A nanobody against a GNAT family acetyltransferase

The target is a GNAT family acetyltransferase from Gammaproteobacteria: MTDLQTRVQLRLYQQSDLPFLLQLYASSREHELTQAPFSPEQKAAFLTQQFSAQLHHYTTHYCTERFDIILVNHTAAGRLFIDHWTTEIRIVDICLLPEYQRQKIGTYLFQSLFAQAQQLQKPITIHVEQHNPARRWYEKLGFKYKSTANEVYLLMEWQP

The starting nanobody, numbered sequentially along its chain, is: QWQLVESGGGLVQAGGSLRLSCTASGFTEIILLWGWYRQTAGNEREWVAFILSSGMILYADSVKGRFTISRDNAKNTVYLQMNSLKPEDTAVYYCATLTMNRGRRWTVNEYWGQGTPVTVSS

The predicted pose of the binder on its target:
């Protein structure tokens, strides 16, 4: 707890972070894509195209003032992209590299977000892919299903 | 053995142009992102331009409108066309790649060339 408080920091993302963000995106899609009948070249083309499309979508549809890189001991470890709306705190994306998972870093960051949400009296929302294993983890944190956003994504919500 | 070989550096007067090239060979991994960094004496390397295999391109603000990155897949080469050069562009320019292995477990690796010096005289 105290160790995480001193080790975990956030900074605003920069365009120079693109290689790190691509690395992070690739790691987040590894499990899903290992089952696909794609050649390595096809996986790489799909990854880079999807990464480019996702980043373009995020940067054109959200306010990026709280699009942060997660640092652990001053090393890039993940991303926490948040857009503060008048009615809610929207988590646009949260992800950690595998070597930083299972160390309570995500839990620490969510506890900080829950404190902010309590103070502001706003819910926190996130879109989660229907078959994403992280859905169970969000449920354990206290998020609940709110609605189906489209064929692929569910909207989940944490109430203060 | 993998190699990243930069060429095209040299001495040029302010306002001039240079074209850097970087040829990749011997890679068993797939290049996801290819780009250029530069380093002046006593400073950390700074990014200059990136091109992804998707075609996405980014430039540092200091070089936008003056530098152009392009890729020739047939020659496995990336180029940096540098126009309207300024003395502050003087640096060692490094080619770098972000790659993904071809195996079942994905690892993403970063590789660097040896660098090619560029001097812009006033």
């Amino acid at each position: 707890m105290t160790d995480l408080q001193t080790r975990v920091q956030l900074r605003l993302y920069q365009q120079s972070d693109l290689p790190f963000l691509l690395q992070l995106y690739a790691s987040s899609r590894e499990h899903e894509l290992t089952q696909a009948p794609f050649s390595p070249e096809q996986k790489a083309a799909f990854l880079t195209q999807q990464f480019s499309a996702q980043l373009h979508h995020y940067t054109t549809h959200y306010c990026t003032e709280r699009f942060d890189i997660i640092l652990v001991n001053h090393t890039a470890a993940g991303r926490l992209f948040i857009d503060h709306w008048t009615t809610e705190i929207r988590i646009v994306d949260i992800c950690l590299l595998p070597e930083y998972q299972r160390q309570k870093i995500g839990t620490y960051l969510f506890q900080s977000l829950f404190a902010q949400a309590q103070q502001l009296q706003k819910p926190i929302t996130i879109h989660v892919e229907q078959h994403n294993p992280a859905r169970r983890w969000y449920e354990k944190l206290g998020f609940k299903y709110k609605s189906t956003a489209n064929e692929v994504y569910l909207l989940m919500e944490w109430q203060p | 053995q993998w190699q990243l070989v930069e060429s095209g550096g040299g001495l040029v007067q302010a306002g001039g142009s240079l074209r850097l090239s970087c040829t990749a060979s011997g890679f068993t991994e797939i290049i996801l992102l290819w780009g250029w960094y530069r380093q002046t004496a006593g400073n950390e390397r700074e990014w200059v331009a990136f091109i992804l295999s998707s075609g996405m391109i980014l430039y540092a603000d200091s070089v936008k409108g003056r530098f152009t990155i392009s890729r020739d897949n047939a020659k496995n080469t990336v180029y940096l066309q540098m126009n309207s050069l300024k003395p502050e562009d003087t640096a060692v320019y490094y080619c770098a790649t972000l790659t993904m292995n071809r195996g079942r477990r994905w690892t993403v690796n970063e590789y660097w060339g040896q660098g090619t010096p560029v001097t812009v005289s006033s």

All structures and outcomes here are computed predictions about the binding interface, not measurements.

For the L98M variant, the predicted strength of binding shrinks, and the starting design remains the incumbent. In CDR3, methionine touches target P19 and L22 just as leucine does, but binder L33 and F50 lose P19, and binder R102 loses target P40. The branched leucine may support its neighbours better than a flexible methionine.

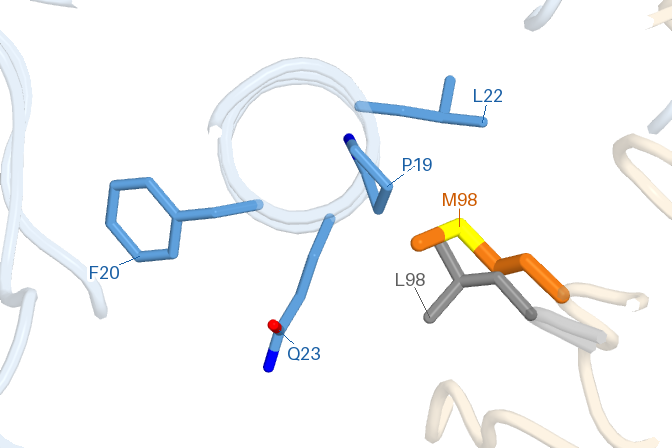
L98M is shown with the old side chain in gray, the new one in orange, and target P19, F20, L22 and Q23 in blue. Only one of the repeated predictions is pictured each time, with dashes for its possible hydrogen bonds; the description keeps to bonds found in a majority of the models.

With L32S, M56Q and W106K, the binding outlook is likely very negative. The incumbent's L32 rests against target L22, A44 and T48, its M56 against S52, and its W106 across A26, E30, L33, K43 and L47. The candidate has no reliable modelled placement. Losing so much nonpolar surface is a plausible cause, though no single mutation can be blamed.

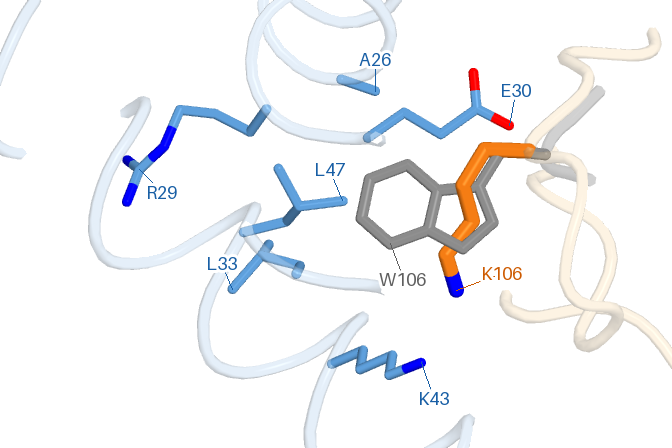
W106K is overlaid on the incumbent's pose beside target A26, E30, L33, K43 and L47.

L58E on the binder sends predicted binding far up, and this candidate becomes the incumbent. The CDR2 leucine lies against target Q15 and L18, whereas glutamate hydrogen-bonds to Q15. Binder M56 now reaches target L18, and binder M100 reaches K43. A polar partner seems to suit the glutamine's amide, while a neighbour covers the nonpolar L18.

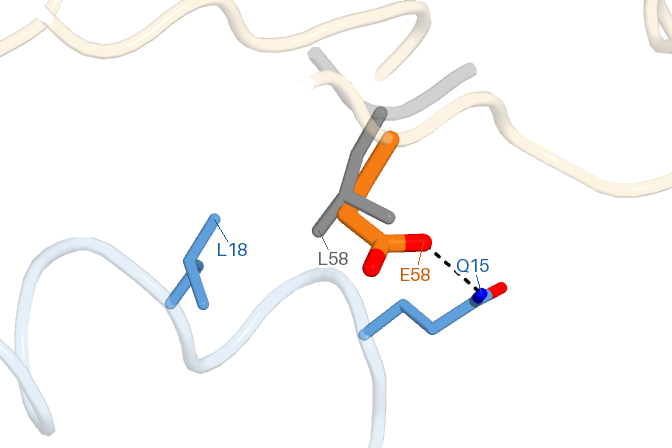
L58E is shown with target Q15 and L18.

For L52F, the expected strength of binding falls. The CDR2 ring keeps leucine's contacts with target L18 and F51 and adds L22, but binder L33 loses L22 and binder M56 loses L18. The larger side chain probably gains its contact by crowding its neighbours.

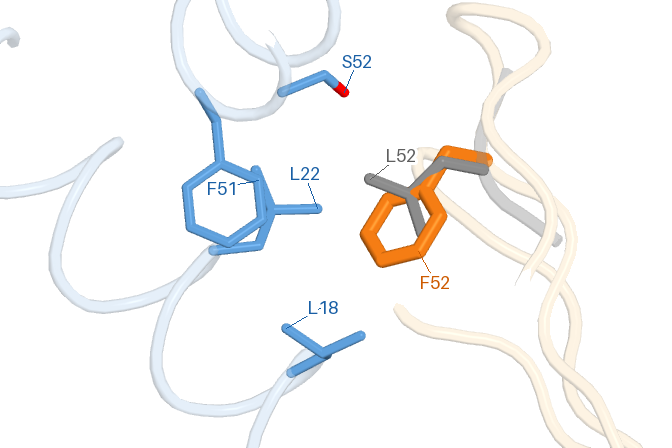
L52F is shown with target L18, L22, F51 and S52.

The computed outlook for L33K, F50I and M56I is strongly negative. In the incumbent, these positions cover a largely nonpolar stretch that includes target L18, P19, L22 and L55. Adding a charge while reshaping that cover may spoil the fit, but the candidate's placement is too uncertain to read contacts from.

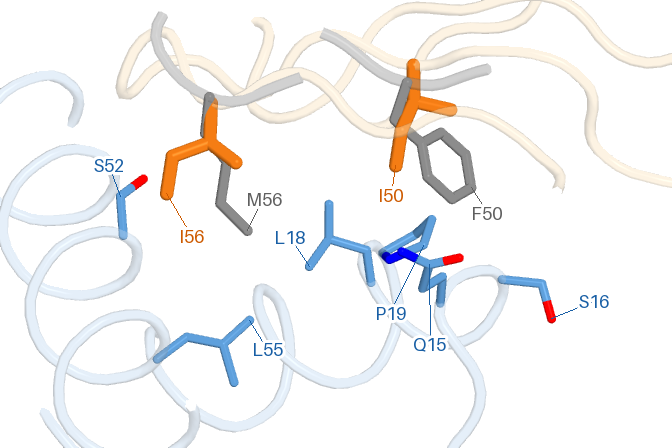
F50I and M56I are overlaid on the incumbent's pose near target S16, L18, P19, S52 and L55.

L52I leaves predicted binding flat against the incumbent, which stays. Isoleucine keeps target L18 and F51 and adds T48. An aliphatic side chain of the same size apparently does the same job.

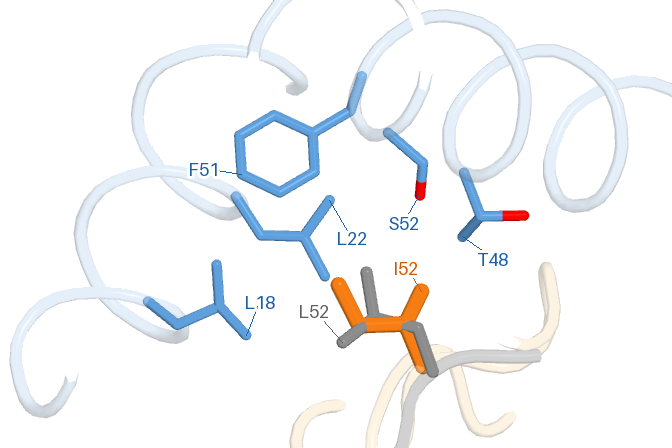
L52I is shown with target L18, T48 and F51.

For the L32K, L33I and Y59V variant, modelled binding strength shrinks sharply, and no dependable bound arrangement emerges. Binder Y59 only grazes target Q15 in the incumbent, while the CDR1 leucines cover target P19, L22, A44 and T48. Lysine on that mostly nonpolar surface is a reasonable suspect, but its effect is not isolated.

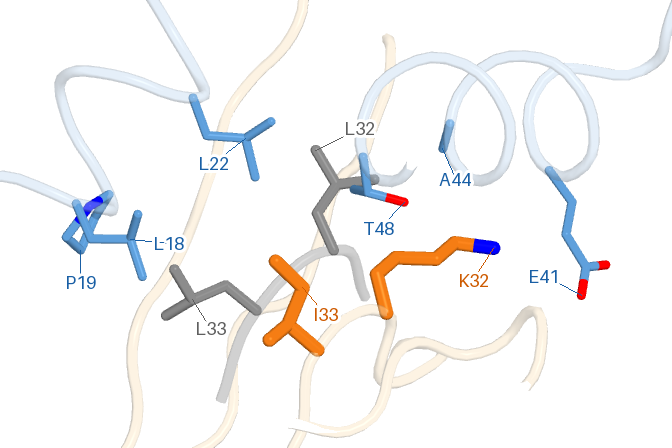
L32K and L33I are shown with target P19, L22, A44 and T48.

With L33K alone, the binding outlook is likely very negative. Binder L33 lies against target P19 and L22, whereas lysine finds no lasting partner. The nanobody shifts, its L32 losing target T48 and its W47 and F50 losing S16. This suggests that a nonpolar residue here helps seat the whole binder.

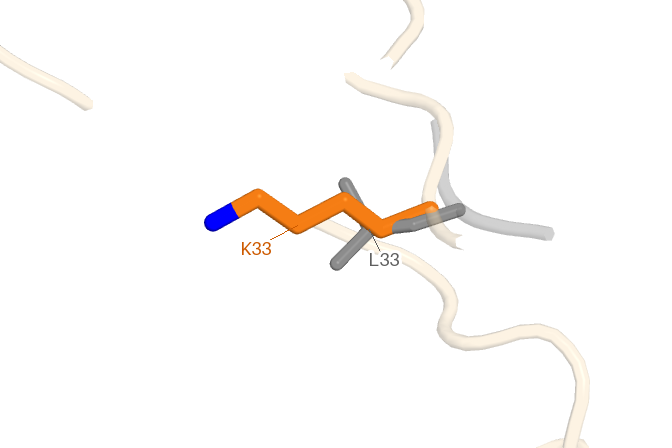
L33K is shown with the old binder laid onto the new pose and no target residue close enough to draw.

L33I, L98Y and M100Y together leave computed binding level, and are not kept. Isoleucine preserves the contacts with target P19 and L22, consistent with a need for nonpolar character. Binder Y98 keeps P19 but loses L22, and binder Y100 trades target K43 and A44 for P40. These CDR3 positions seem able to accommodate rings, at least in this combination.

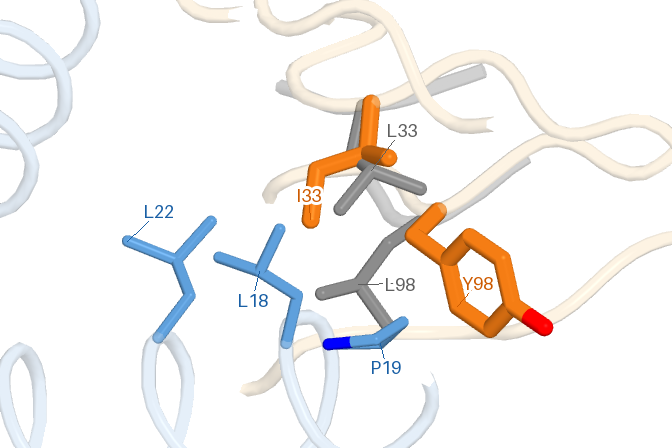
L33I and L98Y are shown with target L18, P19 and L22.

For M56V, E58L and W106R, predicted binding strength drops steeply. Valine gives up methionine's reach to target L18 and L55, and leucine forfeits the hydrogen bond to target Q15. Arginine holds on to target E30 but loses L33 and L47, and brings its positive charge near K43. Reversing the favorable L58E probably hurts, and the other mutations may add to the cost.

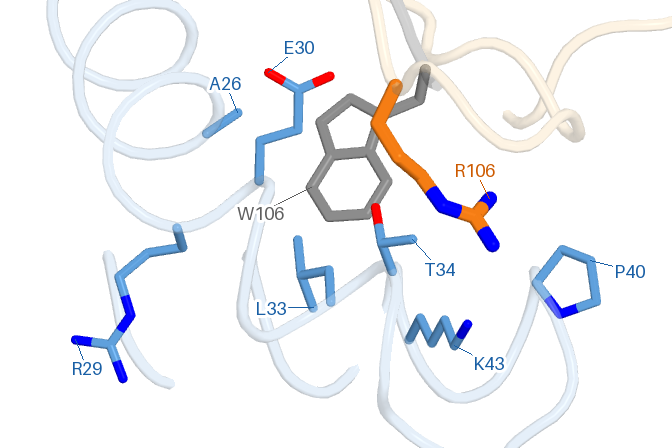
W106R is shown with target A26, E30, L33 and K43.

L32T, L52F and M56N put expected binding far below the incumbent's. Threonine retains only target T48, phenylalanine leaves L18, and asparagine hydrogen-bonds to S52 but loses L18 and L55. The binder moves, and its L33 comes off target P19 and L22. New salt bridges from CDR3 apparently cannot make up for the lost nonpolar contact.

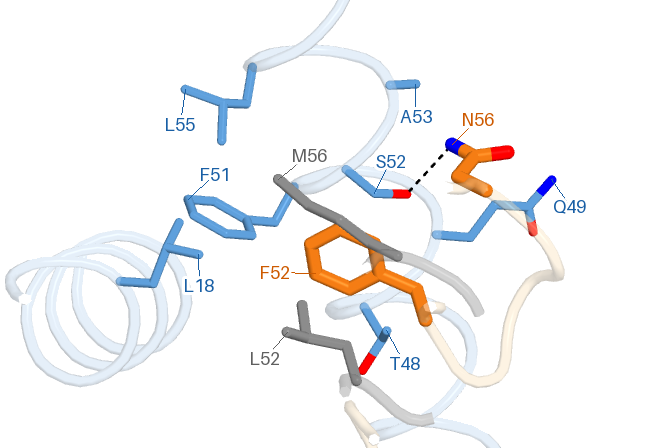
L52F and M56N are shown with target L18, T48, F51, S52 and L55.

The binding outlook for Y59R, L98N and R102L is likely neutral, so the incumbent stands. Binder position 59 still only brushes target Q15, and asparagine keeps target P19 but not L22. Leucine stays against target P40 while giving up arginine's salt bridge to E41, which suggests that the bridge is dispensable, unless the mutations offset one another.

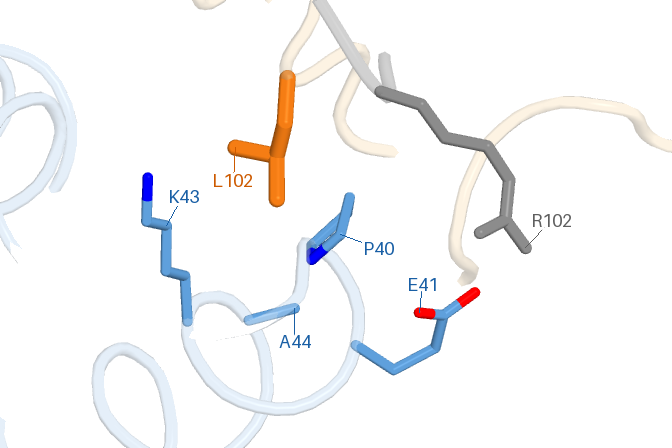
R102L is shown with target P40, E41, K43 and A44.

For the L32R, S54F and Y59K variant, computed binding strength shrinks greatly. Arginine leaves target L22 and T48 and hydrogen-bonds to the backbone of E41. Phenylalanine cannot make serine's hydrogen bond to target S52, and lysine has no stable contact. The nanobody shifts, perhaps because positions 32 and 54 cannot take such large replacements.

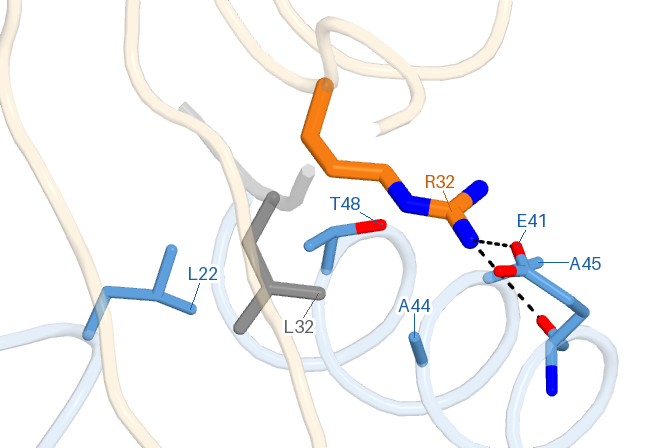
L32R is shown with target L22, E41, A44, A45 and T48.

With S53L, W106I and V108L, the binding outlook is likely positive, and all are carried into a new incumbent. In CDR2, L53 exchanges a hydrogen bond to target T48 for close contact with A44 and T48. In CDR3, I106 gives up target K43 and L47 but sits against A26, E30 and L33, while binder L108 extends from target Q23 to L22 and A26. Binder R104 also gains a hydrogen bond to the backbone of target T34. Aliphatic side chains may fit these helical surfaces well, but the credit belongs to the set.

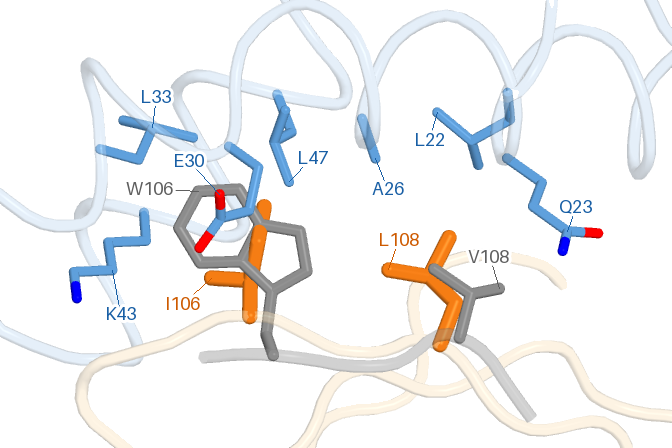
W106I and V108L are shown with target L22, Q23, A26, E30 and L33.

R104N leaves predicted binding flat and is not adopted. The CDR3 arginine hydrogen-bonds with target T34 and K43, whereas asparagine has only a backbone hydrogen bond with T34. The long, charged side chain appears unnecessary.

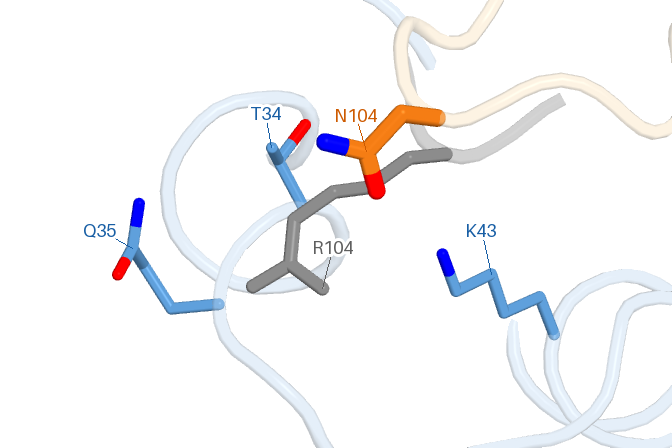
R104N is shown with target T34, Q35 and K43.

For R105T, the modelled strength of binding persists, and the incumbent is unchanged. The CDR3 arginine forms a salt bridge with target E30, which threonine hardly reaches. Such a pair may add little because both charges are also well satisfied by water.

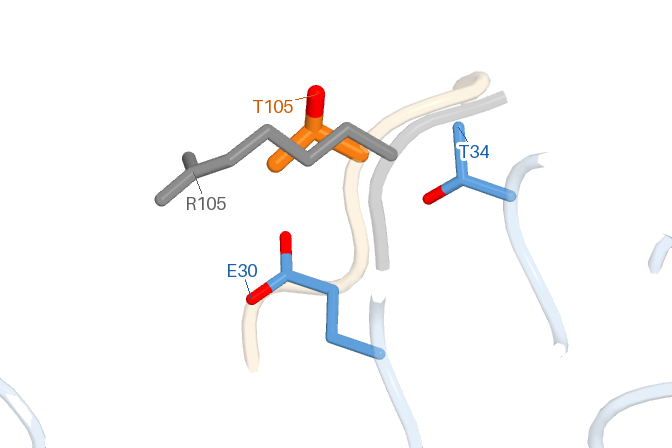
R105T is shown with target E30 and T34.

The binding outlook for L33D is likely negative. Binder L33 rests on target P19, but aspartate only skims P19 and L22. Binder L98 also loses P19, and binder L52 loses target L18. Since lysine fares poorly here too, the trouble seems to be a charge of either sign facing a nonpolar patch.

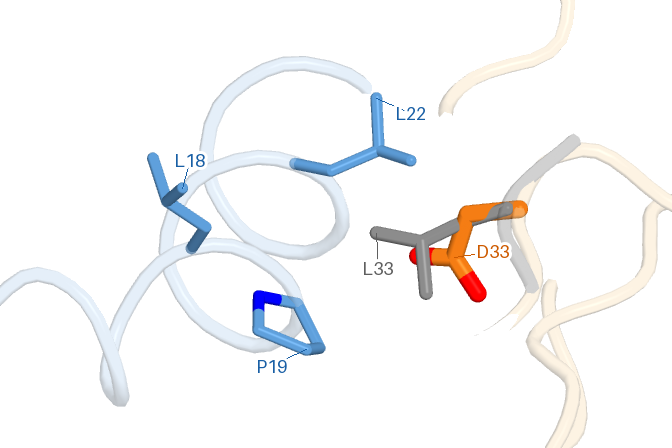
L33D is shown with target L18, P19 and L22.

L52V, R104Q and L108K leave expected binding about even with the incumbent, which is retained. Valine trades target L18 and F51 for T48, glutamine leaves target T34 to lie against L33 and K43, and lysine loses leucine's close fit to target L22, Q23 and A26. The contacts do not clearly explain why these losses cost so little.

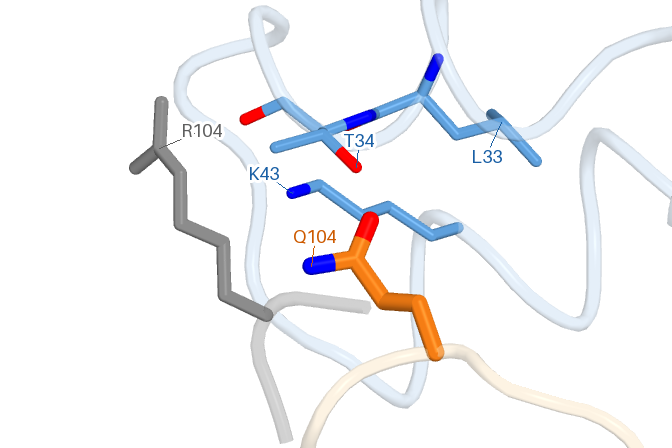
R104Q is shown near target L33, T34 and K43, with the old binder laid onto the new pose.

The best design overall carries S53L, L58E, W106I and V108L, has a confidently modelled interface, and is predicted to bind far better than the start: QWQLVESGGGLVQAGGSLRLSCTASGFTEIILLWGWYRQTAGNEREWVAFILLSGMIEYADSVKGRFTISRDNAKNTVYLQMNSLKPEDTAVYYCATLTMNRGRRITLNEYWGQGTPVTVSS

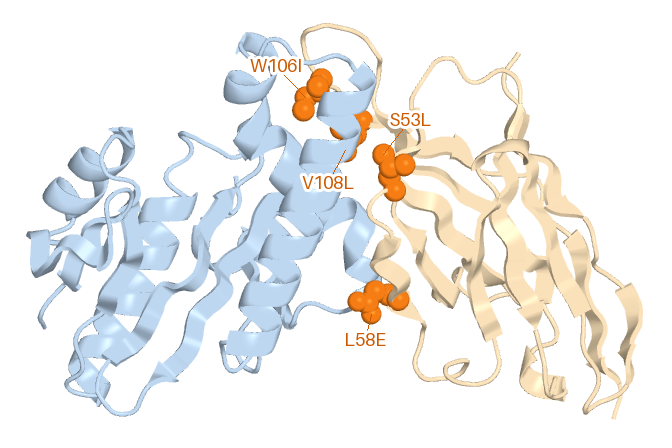
The final complex shows the target in pale blue and the binder in pale orange, with side chains that differ from the start as orange spheres.

The predictions favor a binder that covers the target's helical surface around L18, P19, L22, A44, T48 and F51 with nonpolar side chains. Binder L32, L33, F50, L52, M56 and L98 provide that cover, with the clearest evidence for a nonpolar residue at 33 and a medium-sized aliphatic one at 52. Beside this patch, they strongly favor glutamate over leucine at binder position 58, facing target Q15. They also favor binder L53, I106 and L108 as a group, while the arginines at 102, 104 and 105 look replaceable.

On the binder, the predictions argue against a charge at 33, phenylalanine at 52 and methionine at 98. Polar or charged residues at 32, replacements for M56, a bulky ring at 54 and a positive charge at 106 also look risky, although each appears only alongside other mutations.